Changing a nanobody against the response regulator UvrY

The target, UvrY from Chloroflexota: MRMRILIADDQPKVRFALRVALERQPGSKVVSEAIDTTELLTQARSIHPDILLLDWSLPGIPAPDLLRELRRVCGEIAVIVLSEKPEIKPAALAVGADAFVSKGDPPEHLLEAINTCWRKQEENIGKKLQTATDPTQATNESKK

The starting nanobody: EVQLVESGGGLVQAGGSLRLSCVASGITLKGRNVAWYRQPPGNERDWVATIKRKRKFYADSVKGRFTVSRDNAKNTLYLQMNSLEPEDTATYYCWDPESVIWGQGTLVTVSS

Backbone model:
């Protein structure tokens, strides 16, 4: 199964750099890009990507309300917030991001965050495929 | 030190107009993704409008009635509110996502 990734950032150079980094991985595919929150919500509703790479300052609805709306229209999407400012991490996680990556970090940090989010999604799919009367819960590993 | 200071709120009759201001210090608003929010009494904060550069975005409930703008020379964000309705009664805040700073708010009361 290939991870289906949406990139949301209004800077063309950033979108290009992210696409290049991600397309080197055979397990992932960039299925779309968005330059504002209007495009992002329309595409998320239509495409149902597995993972969103979201610039913290994407034009439009600010991240607190944007994440609420994203969960409403595409509840299974994993959201990784990107920012040039590492001090944004607590705010990003507080509004419901699944992970945070500084744009100044080595590309390996982004790839690790993507893979961690993907493993959690695969784990959740496995739980949903189990029969309804099974009381067993798997322990999730968080943020490796 | 970053501060956002809202002003221009008050009591207005339904159908009236108000202009809110948000003056920023410690940051430059030019190029930032800055937003207006409002908190109706007893409710959560709701997004109202955003401006980044020349692009403007509005919640459906205010489209056509509210206009967001920015004066870069004054480092000030504006919200022009026309055709006010009692449902617009709220404390209005400006918010800067990059500094994660809220203003103190300015109360708008729309009487029927």
């Amino acid at each position: 199964m290939r991870m289906r990734i949406l990139i949301a950032d209004d800077q063309p150079k950033v979108r290009f750099a992210l696409r290049v980094a991600l397309e080197r991985q055979p397990g992932s595919k960039v299925v779309s890009e968005a330059i504002d929150t209007t495009e992002l919500l329309t595409q998320a509703r239509s495409i149902h990507p597995d993972i969103l790479l979201l610039d913290w300052s994407l034009p439009g609805i600010p991240a607190p309300d944007l994440l609420r709306e994203l969960r409403r229209v595409c509840g299974e999407i994993a959201v990784i917030v990107l920012s040039e400012k590492p001090e944004i991490k607590p705010a990003a996680l507080a509004v419901g991001a699944d992970a945070f990556v500084s744009k100044g970090d080595p590309p390996e940090h982004l790839l690790e965050a993507i893979n961690t989010c993907w493993r959690k999604q695969e784990e959740n799919i496995g739980k949903k495929l189990q029969t309804a009367t099974d009381p067993t819960q798997a322990t999730n590993e968080s943020k490796k | 030190e970053v501060q956002l200071v809202e002003s221009g709120g008050g009591l207005v009759q339904a159908g009236g107009s108000l202009r809110l201001s948000c003056v920023a210090s410690g940051i430059t608003l030019k190029g930032r993704n800055v937003a207006w929010y409002r908190q109706p009494p007893g409710n959560e904060r709701d997004w109202v409008a955003t401006i980044k550069r020349k692009r403007k975005f509005y919640a459906d409930s205010v489209k056509g009635r509210f206009t967001v703008s920015r004066d870069n020379a004054k480092n000030t964000l504006y919200l022009q509110m026309n055709s006010l309705e009692p449902e617009d009664t709220a404390t209005y805040y400006c918010w800067d996502p990059e500094s994660v700073i809220w203003g103190q708010g300015t109360l708008v009361t729309v009487s029927s």

The site centres on the target loop from W56 to P62. Around it lie the target's acidic D10, D36 and D65, basic K85, and hydrophobic I88 and A91. All structures and outcomes here are computed, not measured. Numbering runs sequentially along each chain and follows no antibody scheme. Each variant is made from, and compared with, the best design so far, called the incumbent.

Binder F57, in CDR2, rests against target D36, P59 and G60. What does F57→T do?

Prediction: The variant underperforms badly in silico and cannot be placed reliably on the target. Threonine is probably too small to cover this surface.

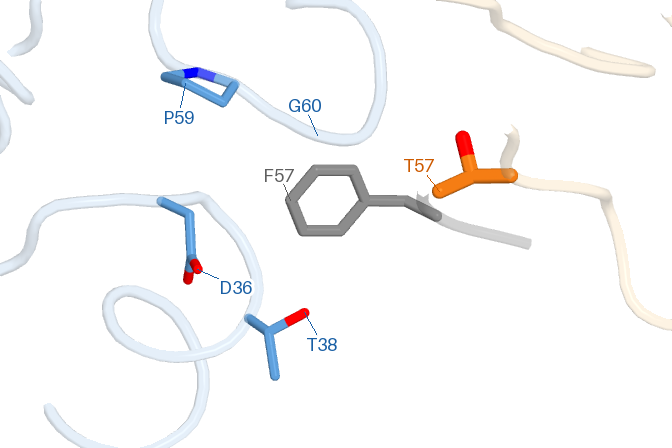
F57→T near target D36, P59 and G60, with the old side chain gray, the new one orange and target residues blue. Throughout, dashed lines are the polar contacts of just the one model drawn; the discussion ignores those that don't recur across predictions.

Binder N33, in CDR1, touches target S57 and hydrogen-bonds to the backbone of target L58. How does N33→Q fare?

Prediction: It is predicted to improve binding and is carried forward. Glutamine keeps the backbone bond while leaving target S57, so its slightly greater bulk may simply fit better.

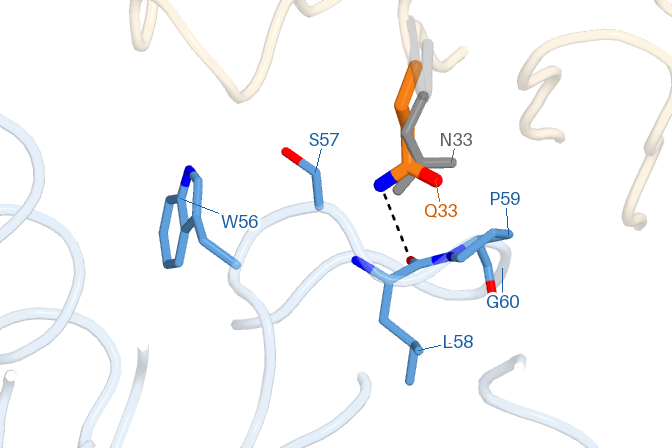
N33→Q beside target S57, L58 and G60.

Binder P97, in CDR3, bonds through its backbone to target W56. What if P97→V accompanies F57→N, which replaces the ring over target D36, P59 and G60?

Prediction: The pair underperforms in silico. V97 keeps the bond and leans on target W56, but N57 touches only target G60, against which binder T50 no longer packs. The shrunken CDR2 contact is a plausible cause, though neither change is isolated.

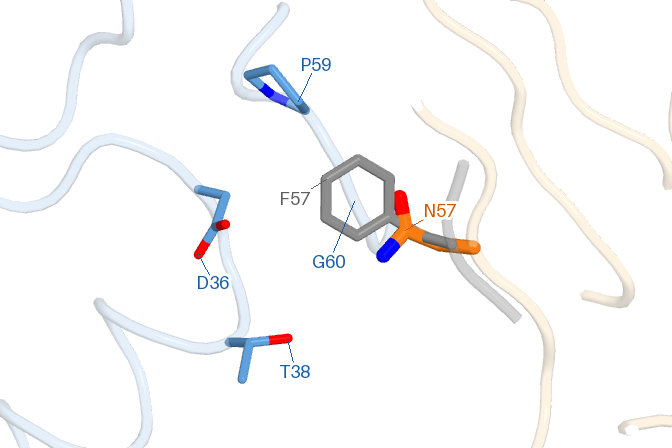
F57→N beside target D36, P59 and G60.

Binder R32, in CDR1, sits near the like charge of target K85. What comes of R32→S together with P97→E, at the position bonded to target W56?

Prediction: The combination is predicted to be harmful. S32 makes no lasting contact, E97 trades target W56 for a bond to target S57, and binder W95 loses target W56 and P64. These losses may outweigh any relief from repulsion.

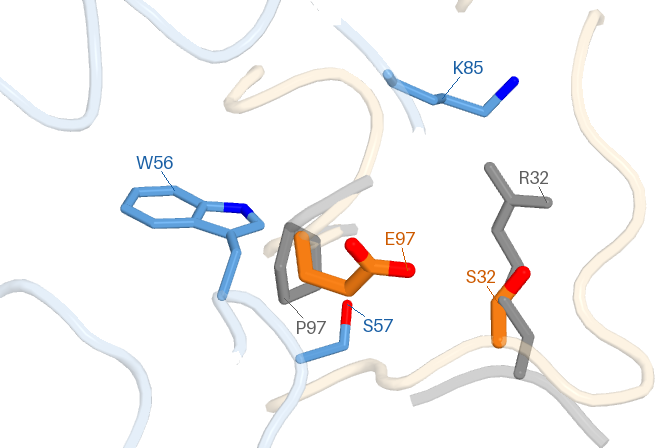
P97→E and R32→S with target W56, S57 and K85.

How about P97→N alone, replacing the binder proline whose backbone bonds to target W56?

Prediction: This variant outperforms the incumbent in silico and replaces it. Asparagine keeps that bond, nestles against target W56, and adds hydrogen bonds to its backbone and to target S57. A compact, neutral polar group seems to suit this loop edge. Binder R32 also moves away from target K85.

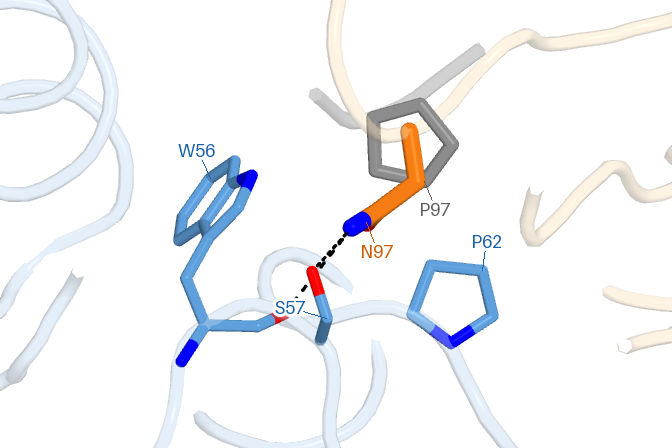
P97→N beside target W56, S57 and P62.

Binder N97 now bonds to target W56 and S57, while V100, also in CDR3, touches target A91. What follows from N97→F with V100→Y?

Prediction: Together they are predicted to impair binding severely. Y100 reaches target W56 and I88, but F97 shifts to target P62 and gives up the asparagine's hydrogen bonds. The added aromatic surface apparently cannot compensate.

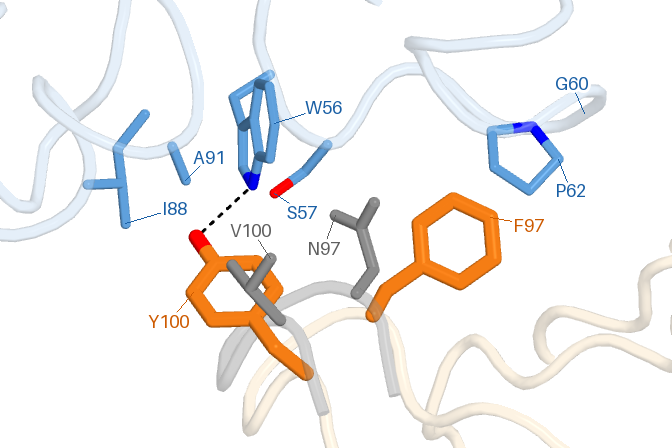
N97→F and V100→Y among target W56, S57, P62, I88 and A91.

Binder F57 lies over acidic target D36 as well as target P59 and G60. What happens with F57→K?

Prediction: The change is predicted to be very harmful. Lysine forms a salt bridge with target D36, but binder R55 loses its own, and position 57 lets go of target P59. The likely net result is a swapped charge pair and poorer packing.

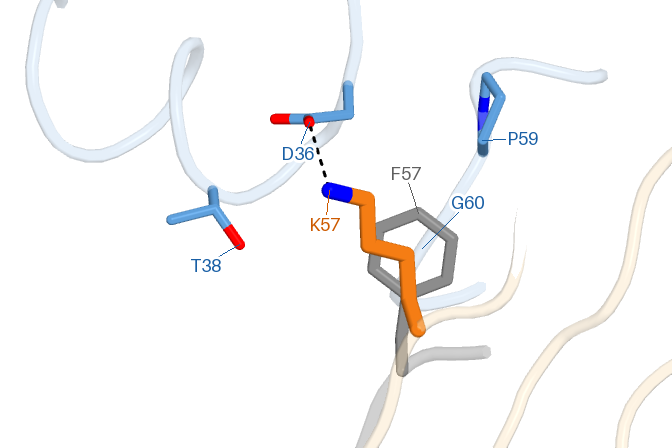
F57→K beside target D36, P59 and G60.

Binder W95, in CDR3, lies against target P62 and P64, and binder N97 bonds to target W56 and S57. What do W95→M and N97→H do together?

Prediction: They underperform by a wide margin in silico. M95 has no stable contact, H97 touches target W56 without hydrogen bonds, and binder framework residues Y37 and W47 lose target D65. The disturbance appears to spread beyond CDR3, and either change could be responsible.

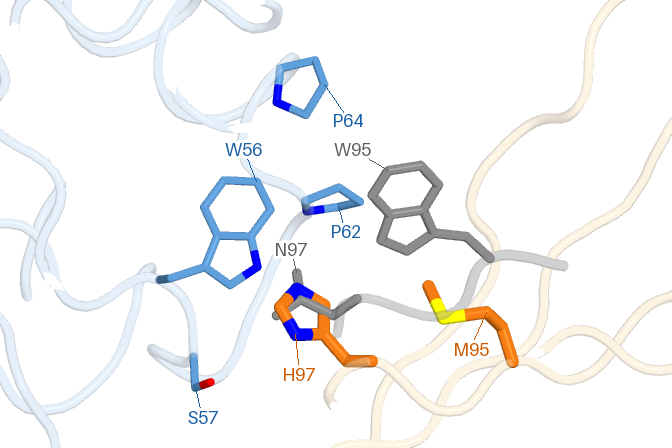
N97→H and W95→M with target W56, S57, P62 and P64.

What if F57→L puts an aliphatic side chain where the binder's ring meets target D36, P59 and G60?

Prediction: It is predicted to impair binding greatly. Leucine touches the same residues, yet binder Y37 and W47 stop packing against target D65. The flat ring may help seat the whole nanobody.

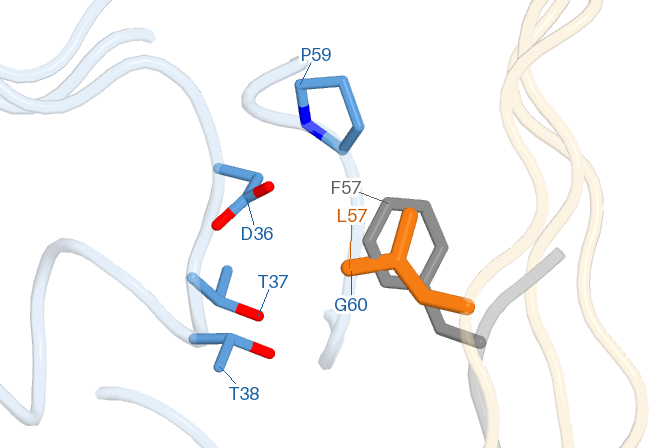
F57→L beside target D36, P59 and G60.

Proline restricts a backbone's shape. How does F57→P fare at the binder's contact with target D36, P59 and G60?

Prediction: It underperforms heavily in silico, and no dependable bound arrangement emerges. Proline removes the aromatic face and may also distort the local backbone.

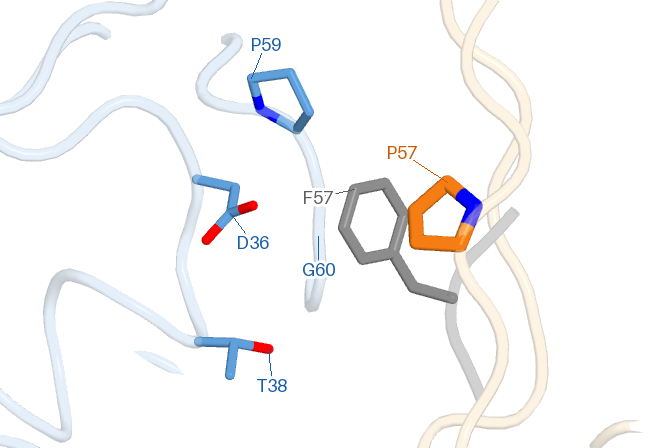
F57→P with target D36, P59 and G60.

Isoleucine is hydrophobic and branches close to the backbone. What does F57→I do where the binder covers target D36, P59 and G60?

Prediction: It is predicted to be strongly harmful. Those contacts survive, but binder W47 leaves target D65 and binder Q33 loses a backbone bond to target G60. Shape seems to matter here beyond hydrophobicity.

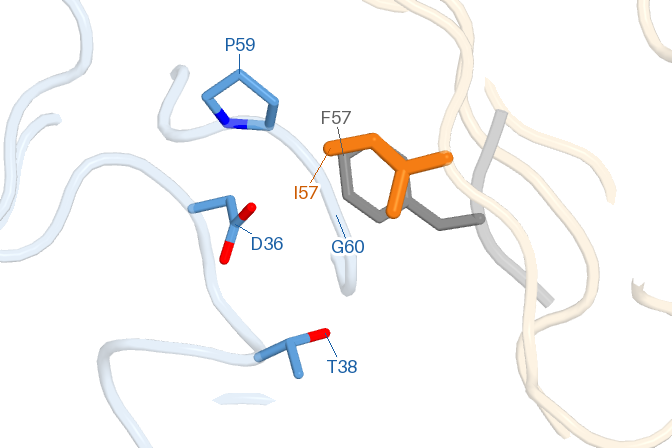
F57→I beside target D36, P59 and G60.

Binder R55 in CDR2 and E98 in CDR3 form salt bridges with target D36 and K85, respectively. What is the effect of R55→K with E98→P?

Prediction: The pair is predicted to be harmless but brings no gain, so the incumbent stays. K55 only grazes target I35 and P59, as P98 does target K85 and I88. New contacts from binder W95 and V100 to target W56 may offset the lost bridges.

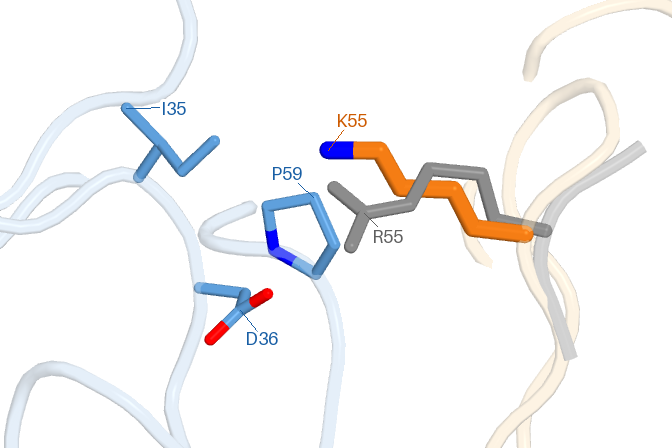
R55→K near target I35, D36 and P59.

Binder K52, in CDR2, pairs with the charge of target D10, bonds to the backbone of target S57 and touches target P59. What about K52→S?

Prediction: The variant ties with the incumbent in silico and is not kept. Serine retains only the contact with target P59, suggesting that the lysine's polar bonds barely repay the cost of shedding water.

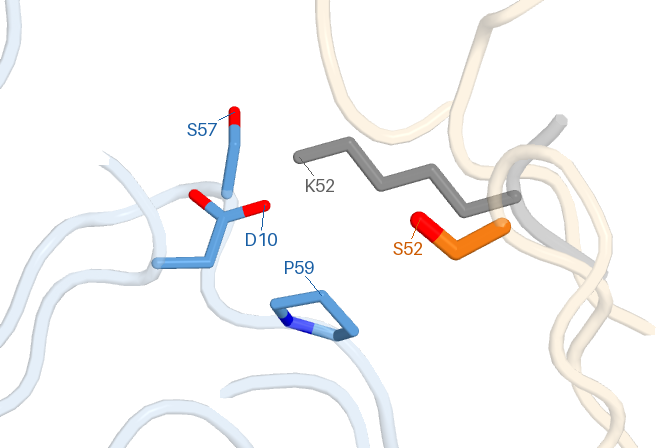
K52→S near target D10, S57 and P59.

Neither binder V34 in CDR1 nor S99 in CDR3 touches the target consistently. How do V34→L and S99→T fare?

Prediction: They are predicted to leave binding about the same, and the incumbent stands. Both new residues also stay off the target, which probably explains the result.

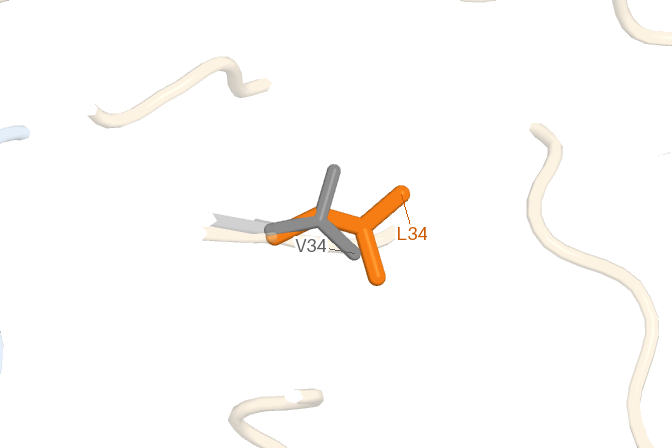
V34→L, with no target residue near enough to draw.

Binder N97 hydrogen-bonds to target W56 and S57. What does N97→S do?

Prediction: It is predicted to be harmless, and N97 stays. Serine still bonds to target S57 and, through its backbone, to target W56. This supports a preference for small, neutral polar residues here.

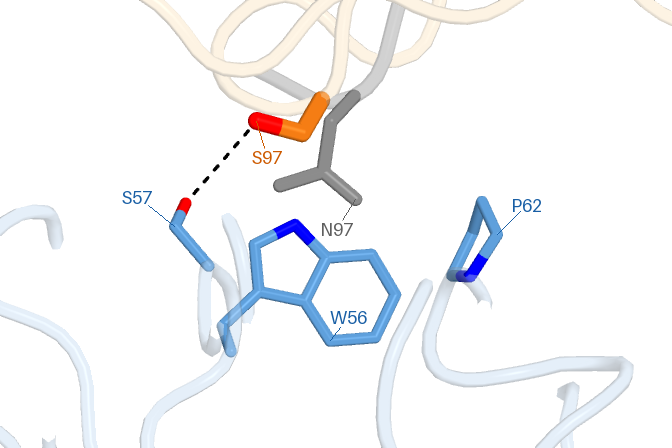
N97→S beside target W56, S57 and P62.

What happens when E98→Q removes the binder charge that pairs with target K85?

Prediction: The variant performs about as well in silico and is not adopted. Glutamine still rests against target K85, so the salt bridge itself seems to add little.

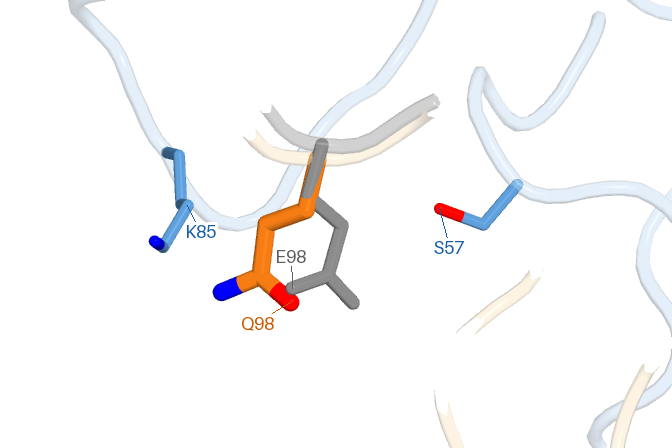
E98→Q near target S57 and K85.

Binder Q33 bonds to the backbone of target L58 and G60, while binder F57 covers target D36, P59 and G60. What comes of Q33→R with F57→W?

Prediction: The pair is predicted to impair binding sharply, leaving no trustworthy model of the complex. The larger side chains may crowd the target loop, but their effects cannot be separated.

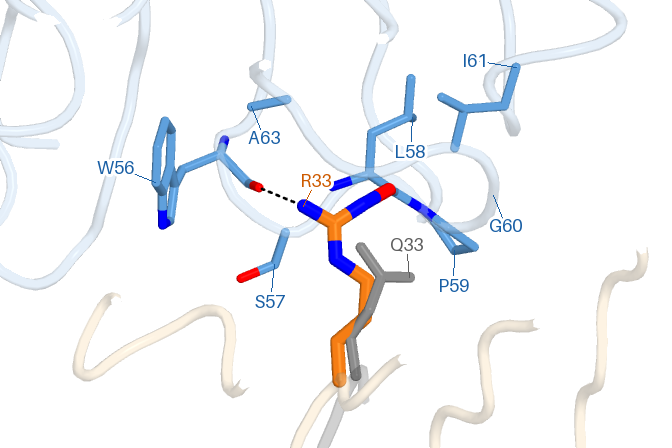
Q33→R with target S57, L58, P59 and G60.

Q33→L removes the binder amide facing the backbone of target L58 and G60, and K54→E reverses a CDR2 charge that has no regular target partner. How do they fare?

Prediction: The pair is predicted to be helpful, and both changes are kept. L33 sits against target S57 without the backbone bonds, E54 stays off the target, and binder W47 loses target D65. These contacts do not readily explain the gain, which could come from either change.

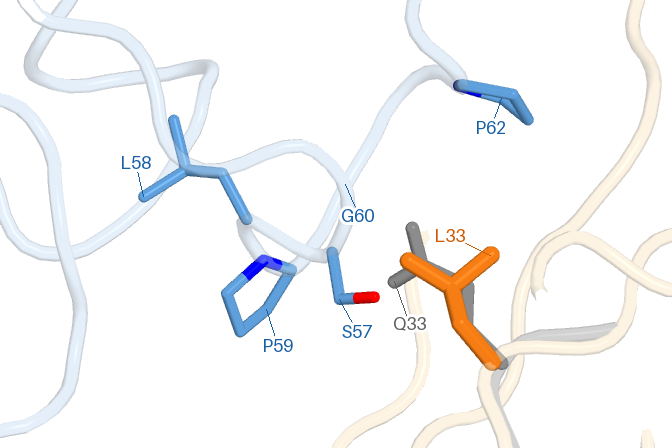
Q33→L beside target S57, L58 and G60.

The best design carries N33→L, K54→E and P97→N. It far outperforms the start in silico, and its interface is modelled with confidence.

Its sequence: EVQLVESGGGLVQAGGSLRLSCVASGITLKGRLVAWYRQPPGNERDWVATIKRERKFYADSVKGRFTVSRDNAKNTLYLQMNSLEPEDTATYYCWDNESVIWGQGTLVTVSS

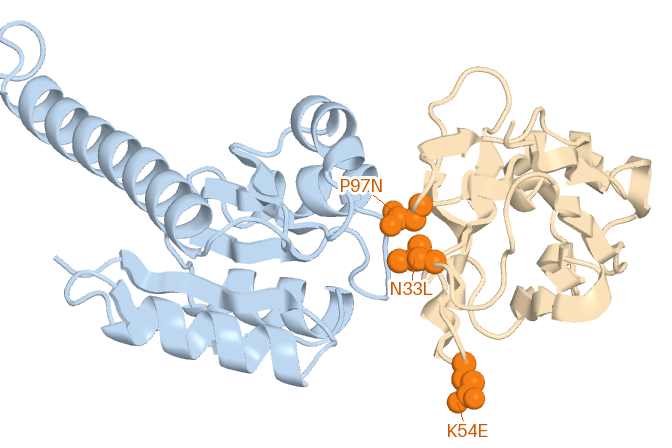
The final complex, with the target pale blue, the binder pale orange and side chains that differ from the start as orange spheres.

The predictions favor a binder that fits closely around the target loop from W56 to P62. The clearest preference is phenylalanine at binder position 57, over target D36, P59 and G60. Every variant replacing it underperforms, even with leucine or isoleucine. Binder position 97 is best served by a small, neutral polar residue, asparagine or serine, bonded to target W56 and S57. At binder position 33, glutamine is favored over asparagine, and leucine does better still, though it is tested only alongside E54.

The models also favor keeping binder W95 and avoiding rings at position 97, although that evidence comes from paired changes. Binder Y37, W47 and T50 line the target's G60 to D65 stretch but are untested. The salt bridges from binder K52, R55 and E98 look dispensable in the variants tried, so the predictions argue against giving up close packing to gain a charge pair.